Changing a nanobody against a phage head-tail connector protein

The starting design is a nanobody, a single antibody domain, modelled against a phage head-tail connector protein from Planococcaceae. Nothing here has been made or tested in a laboratory, so structures and outcomes alike are computed predictions.

Target sequence: MDYKPSEKDIDEIKSINGISAEVTKHDDYYRTMLPMLLEVVVGHTNNTFGGVYPDGSINLPGPVKIYLAKALERSLMTTGLKSRSMGSVSYSYDTSVPKELEGFLAPYKKVRFRASR

Starting binder sequence: QVQLQESGGGLVMTGGSLRLSCAVSGRPIGLLAVAWFRQAPGKEREFVSGMLGFTGISYSADSVKDRFTISRDKTKNTVYLQMNSLKPEDTAVYYCAAARLRILRLVLRPEDVDYWGQGTQVTVSS

Computed backbone of the complex, before any changes:
Amino acid sequence: MDYKPSEKDIDEIKSINGISAEVTKHDDYYRTMLPMLLEVVVGHTNNTFGGVYPDGSINLPGPVKIYLAKALERSLMTTGLKSRSMGSVSYSYDTSVPKELEGFLAPYKKVRFRASR
Amino acid sequence: QVQLQESGGGLVMTGGSLRLSCAVSGRPIGLLAVAWFRQAPGKEREFVSGMLGFTGISYSADSVKDRFTISRDKTKNTVYLQMNSLKPEDTAVYYCAAARLRILRLVLRPEDVDYWGQGTQVTVSS
Repeated sequence: MDYKPSEKDIDEIKSINGISAEVTKHDDYYRTMLPMLLEVVVGHTNNTFGGVYPDGSINLPGPVKIYLAKALERSLMTTGLKSRSMGSVSYSYDTSVPKELEGFLAPYKKVRFRASR
Repeated sequence: QVQLQESGGGLVMTGGSLRLSCAVSGRPIGLLAVAWFRQAPGKEREFVSGMLGFTGISYSADSVKDRFTISRDKTKNTVYLQMNSLKPEDTAVYYCAAARLRILRLVLRPEDVDYWGQGTQVTVSS
């Protein structure tokens, strides 16, 4: 199933970052970037969090939601503004996990899946 | 060891359709960025369509975006490229590509790719 952030998911992200639900100017950016950042979380933790439901939702722990909110804030300030003006923001991101945010993901890391033999 | 095996290439008339498949072994595609590239004779390998394996967000090159659709089946660990309204300029070897998610790009560059398939020939005749 494909992940599809809901309006509730967007409002939750804004709330974590101290942004009023009434401030909607970046909502489309959030909808585009949340799937990208969630992909980073899954790849980094080797954890699918039970997978994506048929309605496109995913059950995420609170700390992972906090990570997504903070990572989104950083992405908007550094890559989104520059790349959007050049038309490439949605296609090329460096989404490595910042050291400051690692603690939100560390408890959810699983043994890295390895291809062998 | 991650391996990619393409199938579904062949000869087709202009206006026809083909579906390429890429069987992935050794790693779940939900932990990969996946893409199709193509290389026509005398040209450089170019990006066609890409997808993030877990969330399913995708992007296709402008030259094909209305005709080609990337998809995947996570349970079969397989990536697909549905090619419709084929034109002679689509003639190329098509490569399945995958990258680990250490640096995330929806439009992969060849240097971002960790794993390549061997390629499958698509020939579109008039």

Residues are numbered sequentially along each chain, not by an antibody numbering scheme. The binder's CDR2 loop lies against a target helix bearing Pro35, Met36, Leu38, Glu39 and Val42, with binder residues Gly53, Phe54 and Thr55 all hydrogen bonding to Glu39. CDR3 reaches the same helix and pairs backbone to backbone with a target loop at Tyr91 and Tyr93. CDR1 sits near the target's Arg112 and Phe113, and the binder's framework residue Arg72 forms a salt bridge with the target's Asp2. Each variant is made from the current lead, the best design so far, and compared with it.

1. Q: This variant puts phenylalanine in place of Leu52 in CDR2 and, in CDR3, arginine in place of Ala99, phenylalanine in place of Leu104 and glycine in place of Val107. Both leucines rest against the target's Met36 and Glu39, and Leu104 also touches its Thr95 and pairs with its Tyr93 backbone. Ala99 has no lasting contact, and Val107 only grazes the target's Tyr91. What outcome for binding would you anticipate?

A: A steep predicted decline, with no reliable placement of the binder on the target. Two new rings may crowd the helix, but the four changes cannot be judged separately. The starting design remains the current lead.

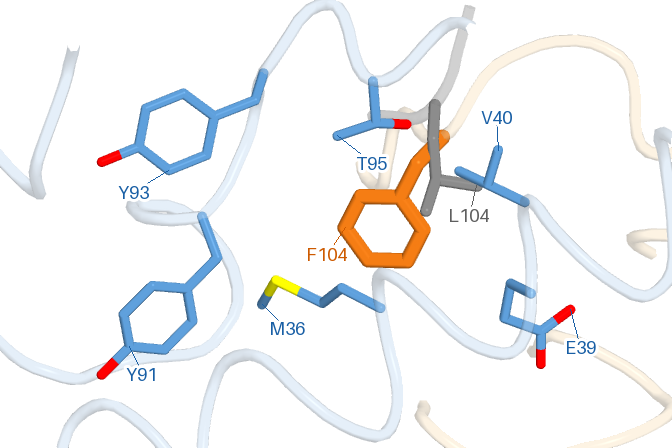
Phenylalanine in place of binder Leu104 near target Met36, Glu39 and Tyr93, with the old side chain gray, the new one orange and target residues blue. These views use one predicted model apiece and draw its polar contacts as dashes; some don't hold up in repeat predictions, and the text doesn't count them.

2. Q: The binder's Ile57, in CDR2, lies against the target's Pro35 and Met36, while Ile103, in CDR3, just brushes the target's Tyr93. Is leucine in place of Ile57, together with methionine in place of Ile103, a gain or a loss for binding?

A: Seemingly a gain, by prediction. Leu57 keeps both helix contacts, and Met103 now lies against the target's Asp94. Methionine's longer, flexible side chain may reach the target loop more easily, though neither change is tried alone. Both go into the current lead.

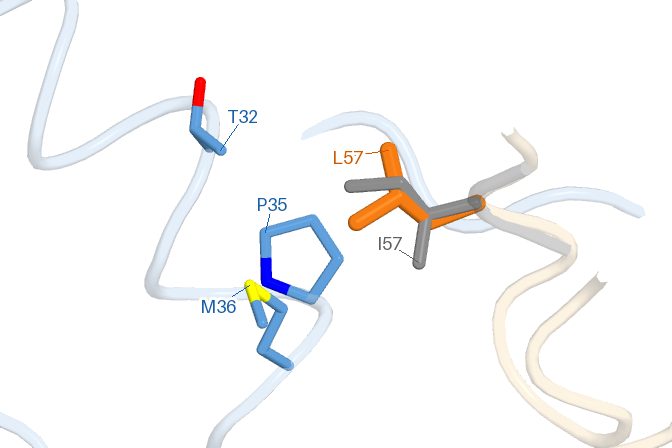
Leucine in place of binder Ile57, beside target Thr32, Pro35 and Met36.

3. Q: In CDR2, the binder's Gly53 hydrogen bonds through its backbone to the target's Glu39. Is binding impaired by serine in place of Gly53?

A: Yes, it is predicted to be impaired, and the variant is dropped. Ser53 keeps the same bond, so the contacts do not explain the loss. Glycine tolerates backbone angles that other residues find costly, which may matter in this stretch of the loop.

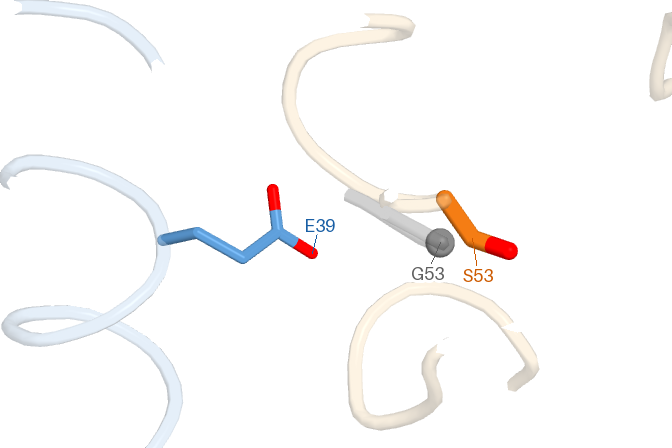
Serine in place of binder Gly53, with target Glu39.

4. Q: The binder's Leu104, in CDR3, now touches the target's Met36, Val40 and Thr95 and pairs with the backbone of its Tyr93. What happens to affinity with phenylalanine in place of Leu104 as the only change?

A: Predicted affinity falls, so leucine stays. Phe104 touches the target's Glu39, Val40 and Thr95, but loses Met36 and the backbone bond to Tyr93. In these surroundings, fitting the larger ring probably pulls CDR3 out of step with the target loop.

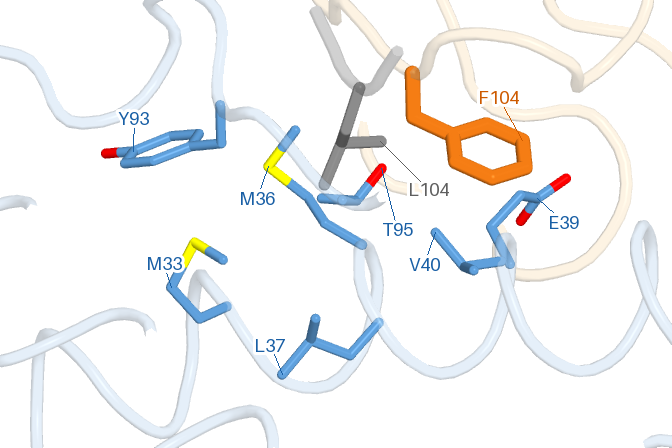
Phenylalanine in place of binder Leu104, among target Met36, Glu39, Val40, Tyr93 and Thr95.

5. Q: The binder's Leu57 covers Pro35 and Met36 on the target helix. If you tried threonine in place of Leu57, what would you anticipate for binding?

A: A decline in the modelled binding. Thr57 still reaches the target's Pro35 but no longer Met36. A shorter, more polar side chain may be a poorer match for this nonpolar patch in the present design. The current lead keeps leucine.

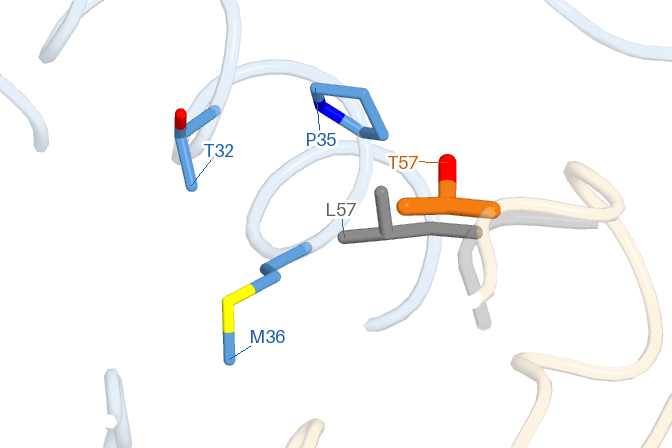
Threonine in place of binder Leu57, near target Thr32, Pro35 and Met36.

6. Q: The binder's Gly30, in CDR1, makes only faint contact with the target's Glu39 and Val42. In your view, is valine in place of Gly30 a gain or a loss?

A: A predicted gain, and valine is carried forward. Val30 and its neighbour Leu31 both settle against the target's Phe113. Elsewhere, binder Lys74 gains a hydrogen bond to the backbone of target Met1, and binder Arg27 moves away from the similarly charged target Arg112. The benefit may come from this wider adjustment as much as from valine's own contact.

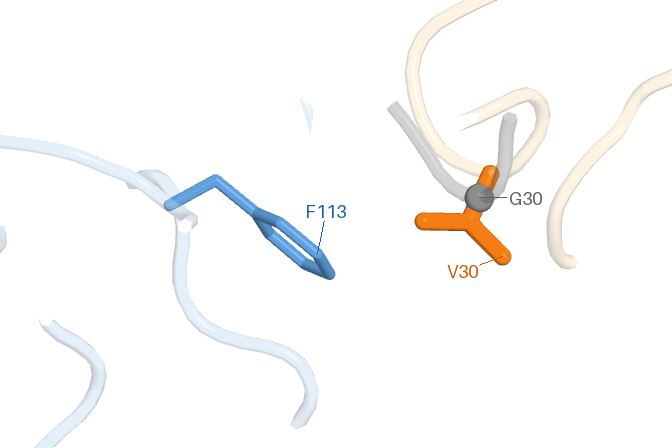
Valine in place of binder Gly30, with target Phe113.

7. Q: The binder's Leu31, in CDR1, now rests on the target's Phe113. Is binding impaired by glycine in place of Leu31?

A: Not at all; it is predicted to be enhanced, and Gly31 joins the current lead. Its backbone hydrogen bonds to the target's Glu39. Binder Thr55 also gains a bond to the backbone of target Pro35, and binder Leu101 reaches target Val40. Meanwhile, binder Pro28 and Val30 leave target Phe113, and binder Arg27 returns to the vicinity of target Arg112. Removing the side chain probably lets CDR1 sit closer to the helix, which seems worth more than the Phe113 contacts.

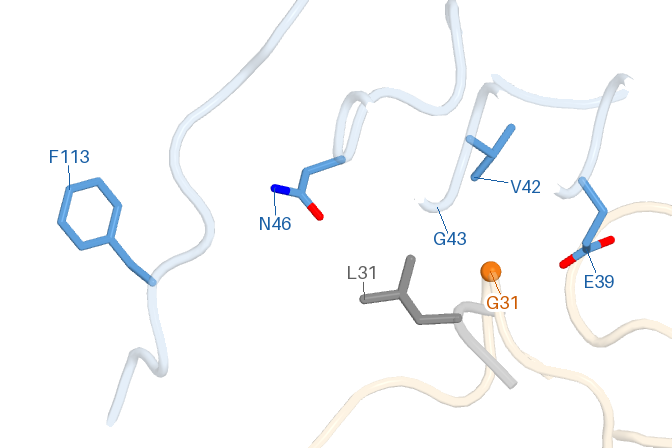
Glycine in place of binder Leu31, with target Glu39, Val42, Gly43, Asn46 and Phe113.

8. Q: Binder residues Gly31 and Phe54 both bond to the target's Glu39, and Phe54 nestles among its Leu38, Val42, Thr48, Gly51, Val52 and Ile58. Binder Leu104 touches target Met36, Tyr93 and Thr95, while Arg109, in CDR3, has no consistent partner. What happens to affinity with leucine in place of Gly31, valine in place of Phe54, phenylalanine in place of Leu104 and leucine in place of Arg109?

A: Computed affinity falls sharply, and the model finds no convincing complex. Undoing the helpful glycine and shrinking a well-surrounded ring are plausible causes, but this variant isolates neither. None of the changes is kept.

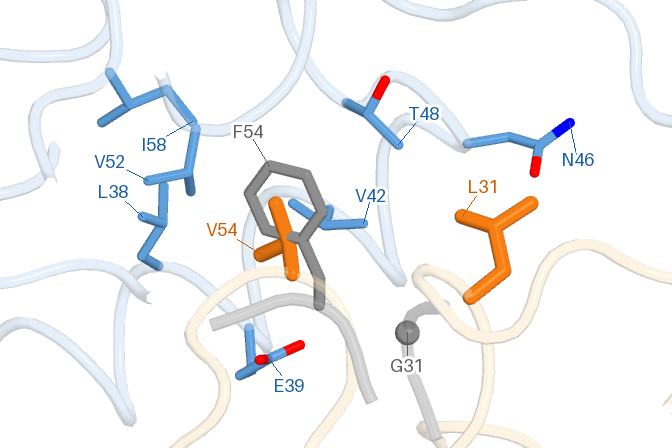
Valine in place of binder Phe54 and leucine in place of Gly31, near target Leu38, Glu39, Val42 and Ile58.

9. Q: The binder's Val107, in CDR3, only skims the target's Ser90. What outcome would you anticipate from leucine in place of Val107?

A: Essentially no change in predicted binding. Leu107 finds no regular partner on the target, so its extra length probably has nothing to cover at this edge of the interface. Valine stays.

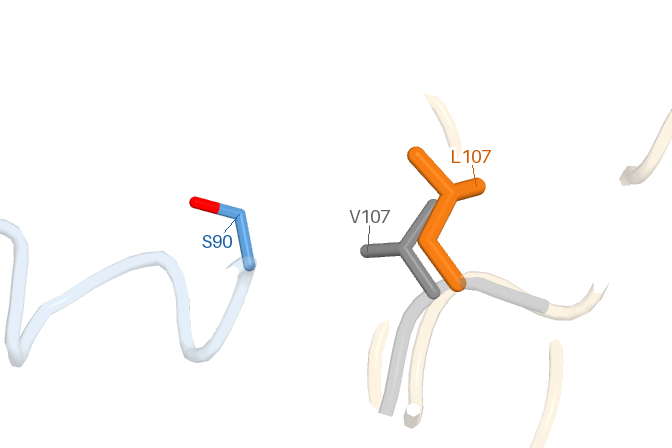
Leucine in place of binder Val107, with target Ser90.

10. Q: The ring of the binder's Phe54, in CDR2, occupies the largely nonpolar pocket lined by the target's Leu38, Val42, Thr48, Gly51, Val52 and Ile58. Would you call alanine in place of Phe54 a gain or a loss?

A: A loss, in the prediction. Ala54 keeps the backbone bond to the target's Glu39, but of the pocket residues it reaches only Val42. Binder Val30 picks up target Val42 and Thr48, and binder Arg72 replaces Lys74 in bonding to the target's Met1 backbone. These adjustments apparently cannot make up for the emptied pocket, and the current lead keeps phenylalanine.

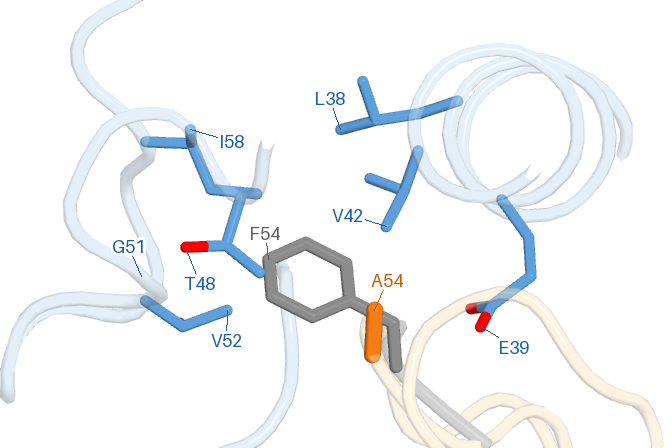
Alanine in place of binder Phe54, among target Leu38, Glu39, Val42, Thr48, Val52 and Ile58.

11. Q: The binder's Leu106, in CDR3, is now only lightly in touch with the target's Met36. Is binding impaired by tryptophan in place of Leu106?

A: No, it is expected to be preserved. Trp106 lies against the target's Thr32 and Met36, so there seems to be room for a large ring, but the added contact brings no clear advantage. The current lead is unchanged.

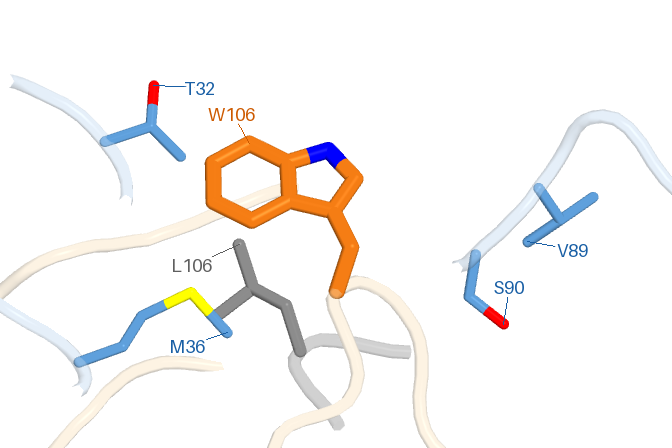
Tryptophan in place of binder Leu106, with target Thr32, Met36, Val89 and Ser90.

12. Q: The binder's Leu101, in CDR3, leans on the target's Glu39 and Val40, and its backbone bonds to the target's Thr95. What happens to affinity when aspartate is introduced in place of Leu101?

A: Predicted affinity plunges, and the variant is discarded. Asp101 puts a negative charge beside the target's Glu39, and the binder shifts position. Binder Gly31 loses its bond to Glu39, and binder Arg102 loses its backbone pairing with target Thr95. Binder Leu104 now touches Glu39 and Arg27 leaves target Arg112, but repulsion and the loss of leucine's nonpolar contact probably far outweigh this.

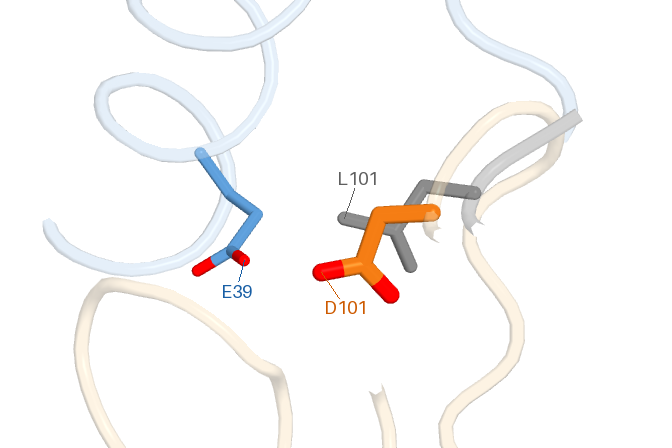
Aspartate in place of binder Leu101 near target Glu39, with the old binder laid onto the new pose.

13. Q: In CDR2, the binder's Thr55 fits against the target's Tyr3, Pro35 and Leu38 and hydrogen bonds to Tyr3, Pro35 and Glu39, while binder Tyr59 has no stable contact. In CDR3, Leu101 touches target Glu39 and Val40, and Leu104 touches target Met36, Tyr93 and Thr95. What would you anticipate from lysine in place of Thr55, phenylalanine in place of Tyr59, glycine in place of Leu101 and methionine in place of Leu104?

A: A severe predicted decline, leaving no trustworthy bound arrangement. A long lysine may not fit threonine's snug site, and glycine gives up leucine's packing, but the blame cannot be assigned to one change. The current lead stands.

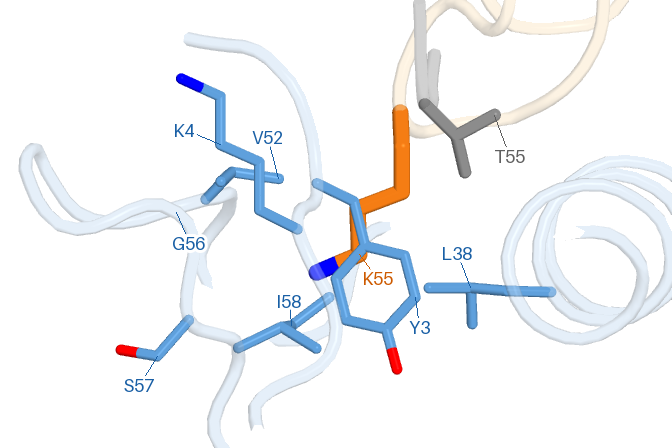
Lysine in place of binder Thr55 near target Tyr3, Leu38, Val52 and Ile58, with the variant laid onto the earlier design's pose.

14. Q: The binder's Leu57 still spans the target's Pro35 and Met36. Is valine in place of Leu57 a gain or a loss?

A: Seemingly neither; the prediction is a wash, and leucine is retained. Like threonine earlier, Val57 touches only the target's Pro35. Losing Met36 is therefore not necessarily costly, and threonine's setback may owe more to its polar hydroxyl than to its size, although the surrounding design has changed since then.

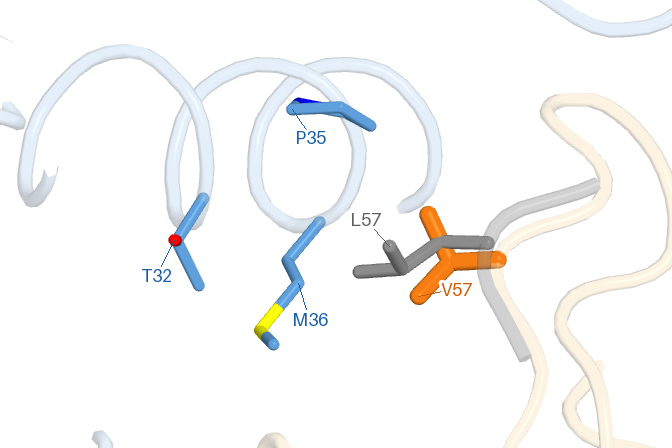
Valine in place of binder Leu57, near target Thr32, Pro35 and Met36.

15. Q: The binder's Val30 grazes the target's Glu39, Val42 and Thr48, and Leu57 covers its Pro35 and Met36. Binder Leu104 touches target Met36, Tyr93 and Thr95 and pairs with the Tyr93 backbone, while Leu106 brushes Met36. Is binding impaired by glycine in place of Val30, threonine in place of Leu57, phenylalanine in place of Leu104 and tryptophan in place of Leu106?

A: No, the modelled binding is enhanced, and all four changes are kept. Gly30 and Thr57 make only slight contact with the helix. Phe104 rests on the target's Met36 and Tyr93 and this time keeps the backbone pairing, while Trp106 lies on its Thr32 and Val89. Binder Arg102, Arg105 and Arg72 gain hydrogen bonds to the backbones of target Ser96, Ser90 and Met1, respectively. Tried singly in earlier leads, Thr57 and Phe104 are setbacks and Trp106 is neutral. Together, and with Gly31 present, the changes may let CDR3 align better with the target loop, but no single one can take the credit.

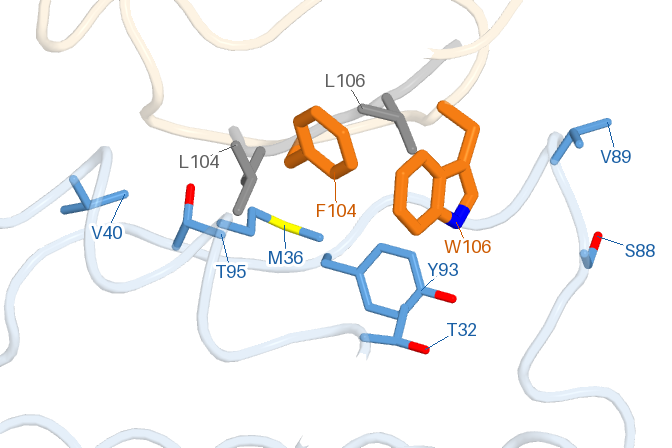
Phenylalanine in place of binder Leu104 and tryptophan in place of Leu106, with target Thr32, Met36, Val89, Tyr93 and Thr95.

This variant is the best design overall, with a confidently modelled interface and predicted binding far better than at the start. It differs from the starting design by Gly31, Thr57, Met103, Phe104 and Trp106.

Final binder sequence: QVQLQESGGGLVMTGGSLRLSCAVSGRPIGGLAVAWFRQAPGKEREFVSGMLGFTGTSYSADSVKDRFTISRDKTKNTVYLQMNSLKPEDTAVYYCAAARLRMFRWVLRPEDVDYWGQGTQVTVSS

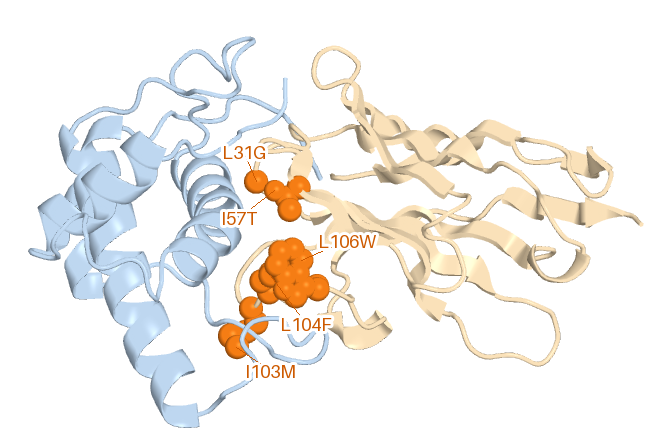
The whole final complex, with the target pale blue, the binder pale orange and the side chains that differ from the start as orange spheres.

The predictions favor a binder that surrounds the target's Glu39 with hydrogen bonds, supplied by the backbones of binder Gly31, Gly53, Phe54 and Thr55 and by the threonine's side chain. They favor glycine at binder positions 31 and 53, a large nonpolar ring at 54 for the pocket by target Val42, Val52 and Ile58, and nonpolar leucine at 101 against target Val40. The small, polar Thr55 seems worth keeping, though it is never changed alone.

Along the target loop from Val89 to Ser96, they favor backbone hydrogen bonds from CDR3, supported by nonpolar side chains at binder positions 103, 104 and 106. Phenylalanine at 104 appears in an improvement only where the pairing with target Tyr93 survives. The choices at binder positions 30 and 57 depend on context, and lengthening the side chain at 107 offers nothing. Above all, the predictions argue against placing negative charge beside the target's Glu39, emptying the pocket that holds binder Phe54, or adding side chains where the binder's glycines bond to the helix.